# A nanobody against a Natronincola LexA-domain protein

An isoleucine sits one residue from the C-terminus of the target, a LexA DNA binding domain-containing protein from Natronincola, and the starting nanobody gathers several side chains around it. The sequence used may be a single domain of the protein.

Target sequence: MGNGKLSILRAIEKYIRENGFNPTVGEVCRSLSIYSPNKVHSYLNQLEVLGIIEKQEIFQRGAMKITDKGREVIRAYEIIG

Starting nanobody (VHH): QVQLQESGGGVVGPGGSLRLACAFSGRIPSLTAMAWFRQTPGEERDFVAAILVLLGSTSYGDFVEGRFTITRDNAKNTVNLQMNFLKPEDTADYYCAAVMFDRLLRPTLYWGQGTQVTVSS

Co-folded model of the target and the binder:
Amino acid sequence: MGNGKLSILRAIEKYIRENGFNPTVGEVCRSLSIYSPNKVHSYLNQLEVLGIIEKQEIFQRGAMKITDKGREVIRAYEIIG
Amino acid sequence: QVQLQESGGGVVGPGGSLRLACAFSGRIPSLTAMAWFRQTPGEERDFVAAILVLLGSTSYGDFVEGRFTITRDNAKNTVNLQMNFLKPEDTADYYCAAVMFDRLLRPTLYWGQGTQVTVSS
């Protein structure tokens, strides 16, 4: 199984697929209750530094967008893993 | 152009160990993952192990049962497969693969030539 960063990334992708819009940090935290909020924030920061997600402000709603590089990571996992 | 070269295969007794290496050359700006597969004659390729380049996450085929470890050495541009407690059923050609994406996010798999692992009693 992948590490916490991969779990967070896949949760964001799942949320977008199911809801049709990008999640906030709070929405990700609620979907991944096995991680503490501090841990989720740490993983999200790491994903942002790696360029896999980026913050997106739309109508003052702070959401997280998966970048093209992030979609590559997800697609590679699906092809190989 | 990306080139993959496997090494480290050979003949070993049951319970033995081997370390496979996959070296790649060239700059790979969209390399996303590297993996090992294996194949016996007349059968489809089986997934052995993979590592996601940016995240470092690893995954393994069920038959591995904790016996193999995939690692990446960025300094040497290699991905290694440490294989321990080898069994006769691990006998196969082992192939390294790389997943890259183009500017249109279309995936391409590149394969190495393979290295034979033989576990004989």

Residues are numbered sequentially along each chain, without an antibody numbering scheme. Nothing here is measured in a lab: both the structures and the effect of each edit are computational predictions.

The isoleucine is target I80, which meets binder A35, F47, A50 and V99. It ends a helical stretch, D68 to I80, that faces CDR1 and CDR3, while CDR2 reaches across to the target's N3, K5, L6 and I52. Each variant is built on and compared with the template, meaning the best design so far, which at first is the starting nanobody.

## F101Y

Binder F101, in CDR3, lies against target E72, R75 and A76. Changing it to tyrosine makes predicted affinity fall sharply, and the template is unchanged.

The variant has no reliable modelled pose, so its contacts are unknown. Tyrosine adds only a hydroxyl, which suggests that the ring's tip has little spare room or no suitable hydrogen-bond partner.

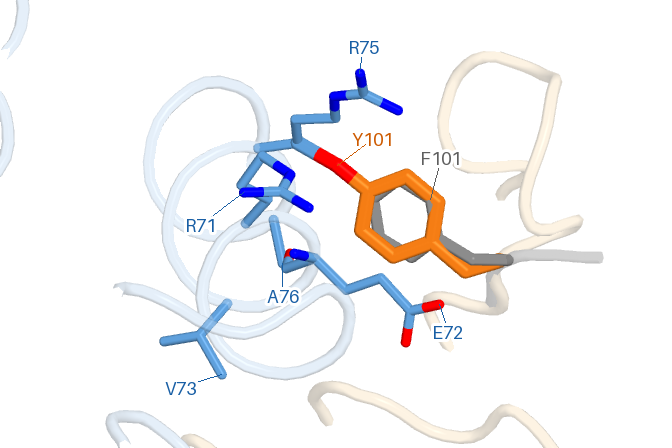
F101Y beside target E72, R75 and A76, with the old side chain in gray, the new one in orange and target residues in blue. The close-ups each come from a single predicted structure, whose polar contacts are dashed; the description keeps to bonds found in a majority of the models.

## A33R

A33 in the binder's CDR1 only grazes target A76 and I80. With arginine here, the nanobody is expected to be a much weaker binder, and alanine stays.

No dependable complex emerges. A long, charged side chain is probably hard to accommodate against this nonpolar part of the helix.

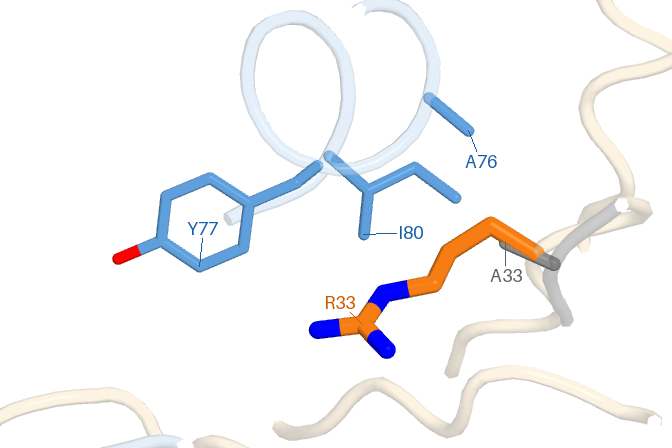
A33R laid onto the template's pose, near target A76, Y77 and I80.

## S57D

In CDR2, binder S57 hydrogen-bonds to target N3 and rests on L6. The predicted effect of an aspartate is strongly positive, and S57D becomes the template.

D57 packs against target N3, K5 and L6, hydrogen-bonds to the backbone of K5 and L6, and forms a salt bridge with K5. The backbones of binder L55 and T58 gain hydrogen bonds to target K5 and N3, respectively. Binder V99 also reaches target I79, while binder T32 and A50 lose touch with E72 and I80.

The first turn of a helix has free backbone NH groups that suit a carboxylate. Aspartate likely caps the start of this target helix and pairs with its lysine at the same time.

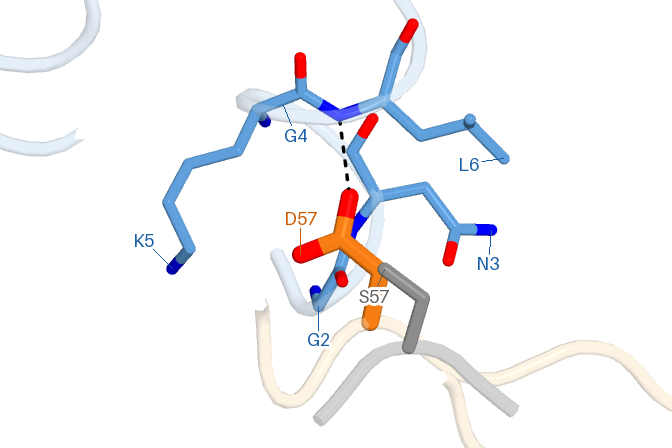
S57D and the target segment from G2 to L6.

## D57V/P107S

This variant replaces binder D57, which holds target N3, K5 and L6, together with CDR3 residue P107, which sits on target R75 and I79. Predicted affinity falls a long way, and neither edit is kept.

The nanobody cannot be placed with any certainty. Valine can form neither aspartate's side-chain hydrogen bonds nor its salt bridge, and serine offers less nonpolar surface than proline. Either loss could be responsible.

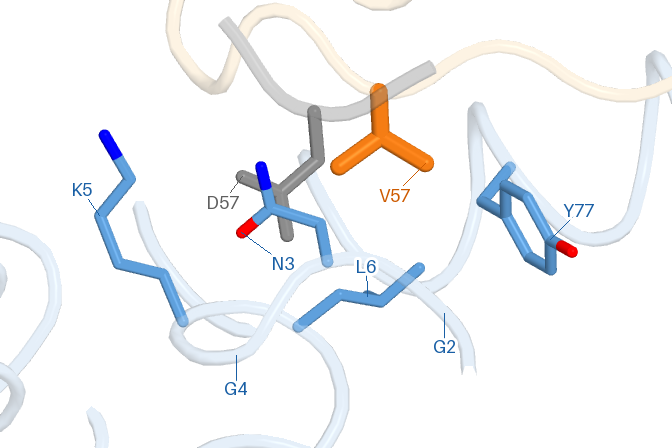
D57V with target G2 to L6 and Y77.

## D57T

Here threonine alone takes the place of binder D57 and its bonds to target K5 and L6. The predicted effect is strongly negative, so the template keeps D57.

T57 touches only target L6. The backbone hydrogen bonds from binder L55 and T58 disappear, and binder A50 replaces A35 against target I80. Like the original serine, threonine offers a neutral hydroxyl, which apparently cannot organize this region as a carboxylate does.

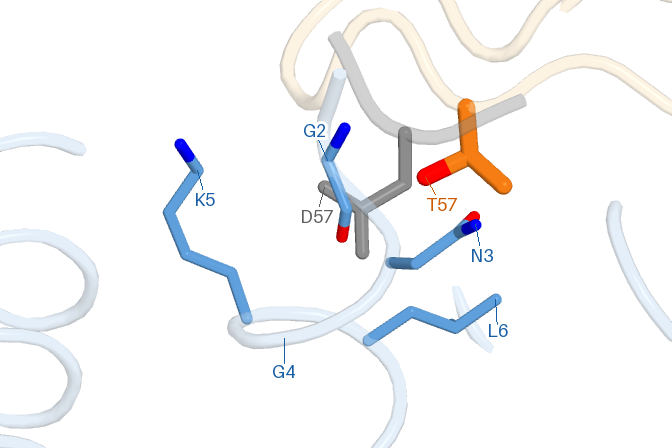
D57T alongside target N3, K5 and L6.

## T32W/F101Y

Binder T32, in CDR1, contacts target V73 and A76, and F101 covers E72, R75 and A76. The variant with tryptophan and tyrosine at these positions is expected to be a far weaker binder and is set aside.

It yields no trustworthy pose. F101Y alone gives a large predicted loss on the starting design, so all that can be said of tryptophan is that it does not make up for it.

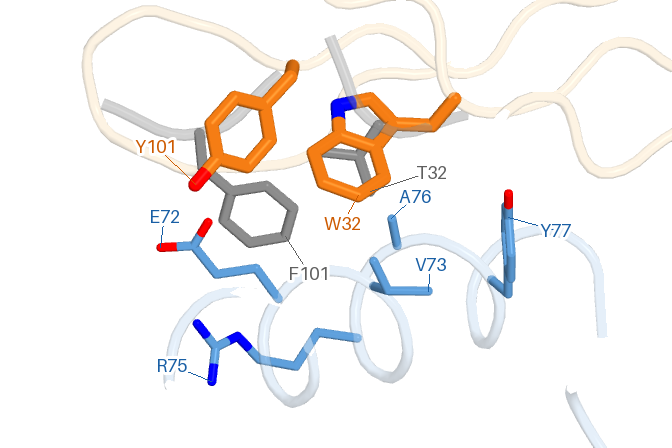
T32W/F101Y over target E72, V73, R75, A76 and Y77.

## F101L

Leucine replaces the binder's F101 ring on target E72, R75 and A76. Predicted affinity falls steeply, and phenylalanine remains.

The placement is too uncertain to read contacts from. Since both leucine and tyrosine fare poorly, the position seems to need a broad, flat, wholly nonpolar side chain, one that can lie across the aliphatic stems of the target's glutamate and arginine.

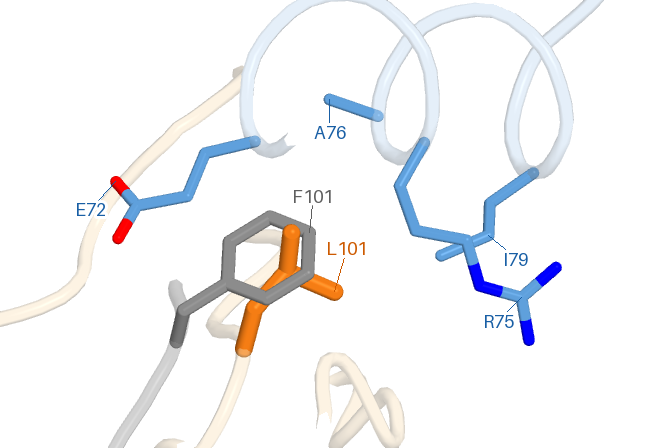
F101L near target E72, R75, A76 and I79.

## T32R/F101Y

Arginine replaces binder T32, next to target V73 and A76, while tyrosine replaces F101 on E72, R75 and A76. The pair has a large negative predicted effect and is not carried forward.

No convincing pose is found. Arginine could in principle pair with target E72, but any such benefit fails to offset the tyrosine, and its own contribution cannot be separated.

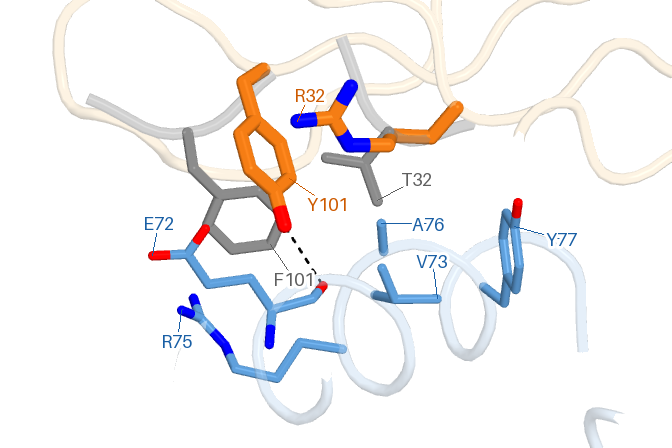
T32R/F101Y with target E72, V73, R75, A76 and Y77.

## G56T

Binder G56, in CDR2, has no consistent contact with the target. Threonine leaves predicted affinity about level, and the template retains glycine.

T56 just brushes target N3 and K5, and binder L52 loses its contact with target Y77. The position appears to have room for a small side chain but little for it to grip.

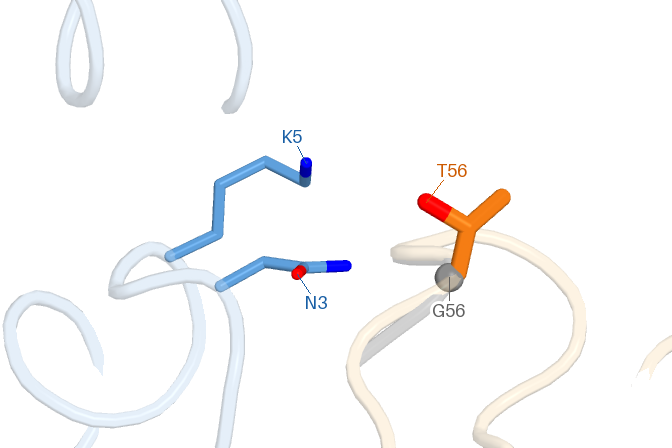
G56T beside target N3 and K5.

## L52V

The binder's L52, also in CDR2, spans target L6 and Y77. Shortening it to valine is expected to give a much weaker binder, so leucine stays.

The modelled complex is unreliable. Valine may be too short to bridge two residues from different target helices, and its branch near the backbone could also disturb the loop.

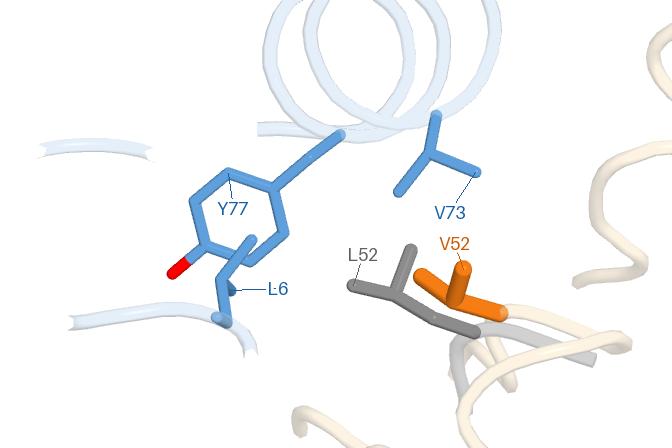
L52V facing target L6, V73 and Y77.

## P107V

Binder P107 rests on target R75 and I79. On changing it to valine, predicted affinity falls substantially, and the edit is dropped.

V107 keeps I79 but loses R75. Distant contacts change too: binder T32, A50 and L52 pick up target E72, I80 and A76, respectively, while binder A35 leaves I80, D57 stops packing on N3, and L55 loses its hydrogen bond to K5. Proline's ring may hold CDR3 in a shape that seats the whole nanobody.

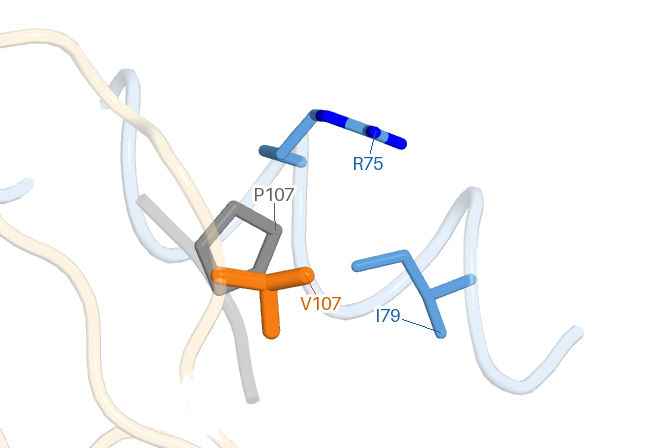
P107V against target R75 and I79.

## L54M

In CDR2, binder L54 touches target I52 and K69. The predicted effect of methionine is neutral, and the template is left as it is.

M54 contacts the same two residues. This spot probably does not depend on the exact shape of a nonpolar side chain.

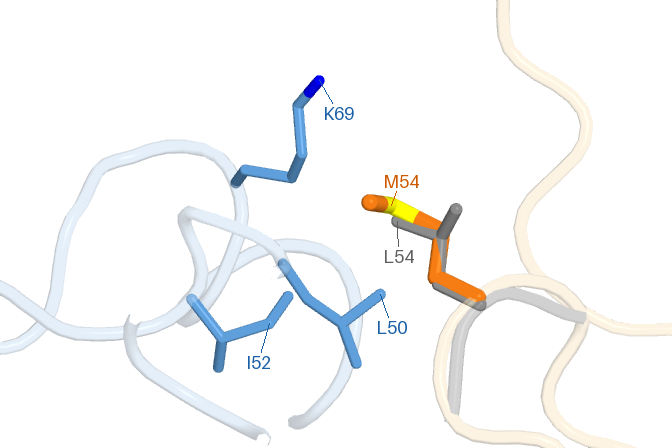
L54M near target L50, I52 and K69.

## L55I

Binder L55 nestles among target K5, L6, I52 and V73, with its backbone hydrogen-bonded to K5. Isoleucine makes predicted affinity rise, and the template is now S57D/L55I.

I55 keeps all of those contacts. Around it, binder L52 and L54 gain target V73, L54 lets go of K69, and binder T32 regains E72. Moving the branch closer to the backbone may settle CDR2 more snugly on V73, although the contacts at position 55 itself do not explain the gain.

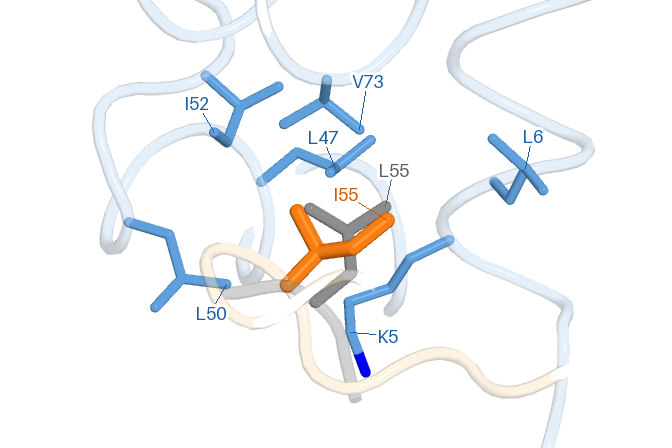
L55I among target K5, L6, L47, L50, I52 and V73.

## T32R/F101L

In the current template, binder T32 contacts target E72, V73 and A76, and F101 contacts E72 and R75. With arginine and leucine in their places, the nanobody is expected to be a weaker binder, and both edits are discarded.

R32 forms a salt bridge with E72 but gives up V73 and A76, and L101 scarcely reaches E72. Binder L105 loses target D68 and E72, and binder L52 trades V73 for A76. Binder A50 and L109 gain target I80 and I79, respectively.

The predicted loss is milder than with F101L alone. The salt bridge may compensate in part, but the template also differs, so arginine cannot be given the credit.

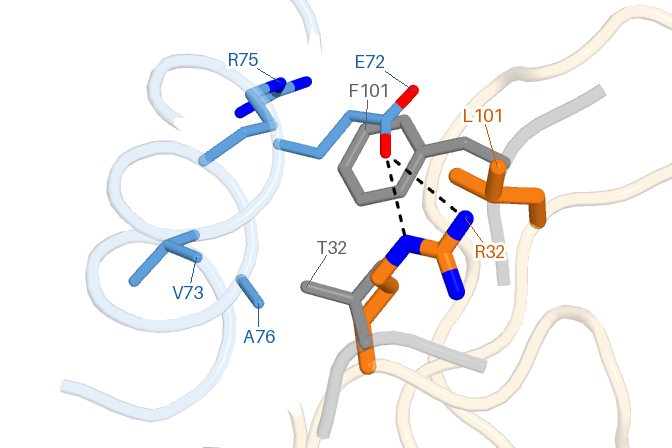
T32R/F101L at target E72, V73, R75 and A76.

## I55V

Valine removes one carbon from binder I55, which packs on target K5, L6, I52 and V73. The predicted effect is large and negative, and I55 is retained.

V55 keeps the backbone hydrogen bond to K5 but no longer reaches L6, and binder L52 loses target V73. Branching near the backbone is evidently not enough. The pocket seems to need the length that leucine and isoleucine share.

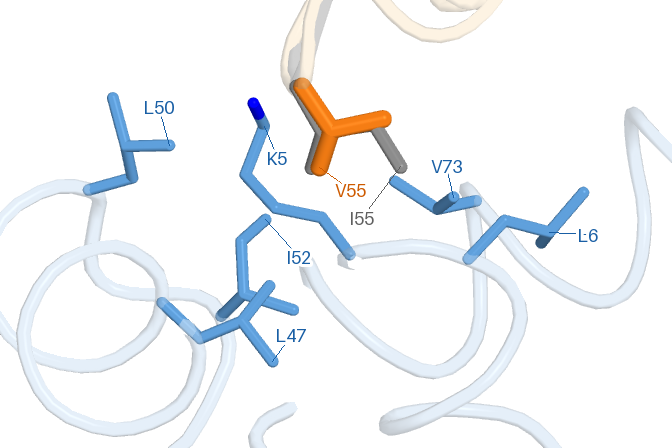
I55V with target K5, L6, I52 and V73.

## A33L

Binder A33, in marginal contact with target A76 and I80, becomes leucine. Predicted affinity falls heavily, and the template keeps alanine.

L33 does pack on target A76, Y77 and I80, but the pose shifts, and binder T32 loses E72, V73 and A76. New contacts from binder L31, A50 and I55 to target E72, Y77 and K69, respectively, do not make up the difference. Taken with A33R, this suggests that bulk here, charged or not, pushes the nanobody out of position.

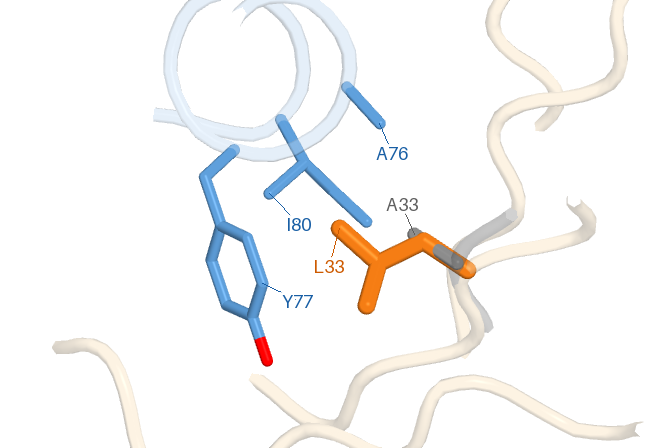
A33L next to target A76, Y77 and I80.

## A50L/L54P

Both edits lie in CDR2, where binder A50 only skims target I80 and L54 now rests on V73. The pair is expected to make a stronger binder and joins the template.

Binder L50 packs on target Y77 and I80, P54 touches K69 and V73, and D57 gains target G2. Leucine plausibly fills a gap beside I80, and proline may stiffen the loop. Neither edit is tested alone, so the gain belongs to the pair.

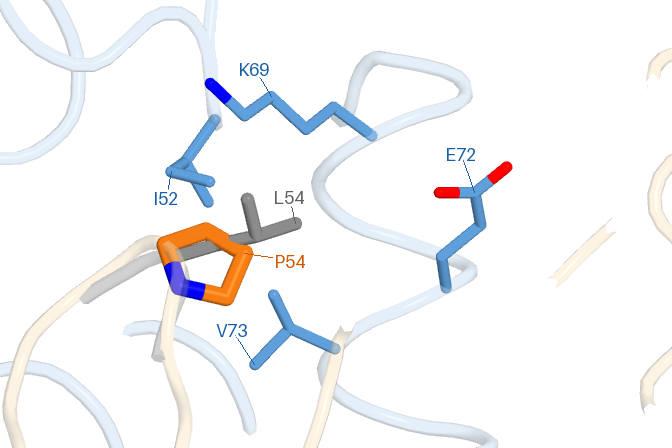
L54P near target I52, K69, E72 and V73.

## F101Y/L105E

In CDR3, binder F101 lies on target E72 and R75, and L105 on D68 and E72. Substituting tyrosine and glutamate has a strongly negative predicted effect, and the template stands.

No reliable pose results. Glutamate would bring a negative charge beside two acidic target residues, but F101Y could account for the loss by itself.

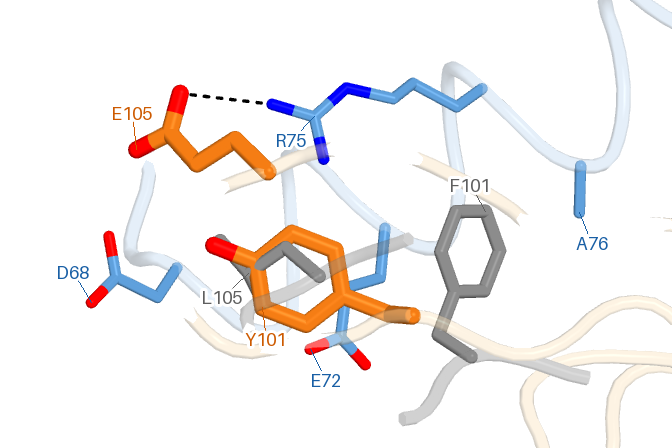
F101Y/L105E with target D68, E72, R75 and A76.

## I55A

Alanine trims binder I55 to a methyl group in the pocket formed by target K5, L6, I52 and V73. The variant is expected to be a far weaker binder, and isoleucine stays.

Its placement is uncertain. In line with the valine result, the likely cause is an underfilled nonpolar pocket.

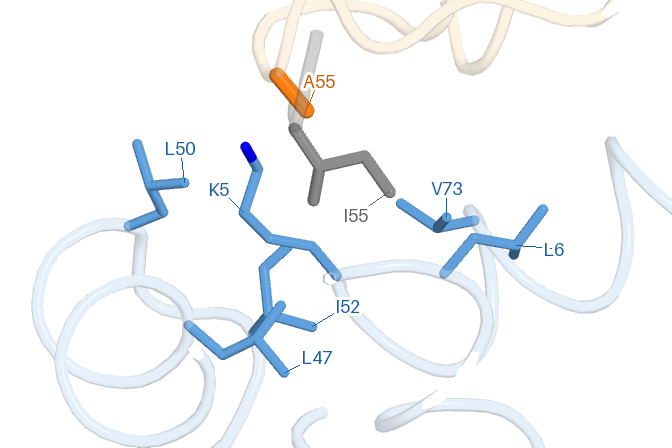
I55A laid onto the template's pose, among target K5, L6, I52 and V73.

## The resulting design

The best design is A50L/L54P/L55I/S57D. Its predicted affinity is far above that of the starting nanobody, and its interface is modelled with confidence.

Final sequence: QVQLQESGGGVVGPGGSLRLACAFSGRIPSLTAMAWFRQTPGEERDFVALILVPIGDTSYGDFVEGRFTITRDNAKNTVNLQMNFLKPEDTADYYCAAVMFDRLLRPTLYWGQGTQVTVSS

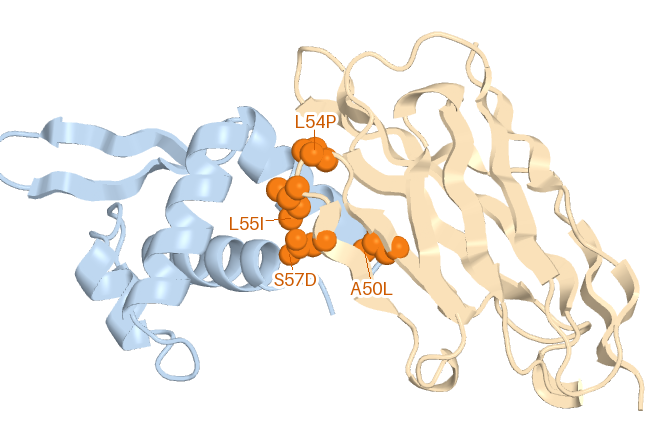
The final complex, with the target in pale blue, the binder in pale orange and the side chains that differ from the start as orange spheres.

## What this target wants

The predictions favor an aspartate at binder position 57, where it meets the backbone of target G4, K5 and L6 and the charge of K5. Next to it they favor a filled nonpolar patch, with binder I55 against target K5, L6, I52 and V73, and binder L52 across L6, V73 and Y77.

Along the target's last helix, they favor phenylalanine at binder 101, over E72 and R75, and proline at 107, over R75 and I79. Target I80 is surrounded by the binder's nonpolar A35, F37, F47, L50 and V99, with L50 supported only in combination with P54. Binder positions 54 and 56 look more forgiving.

The predictions argue against a neutral residue at binder 57, shorter side chains at 52 or 55, bulk at 33, tyrosine or leucine at 101, and valine at 107.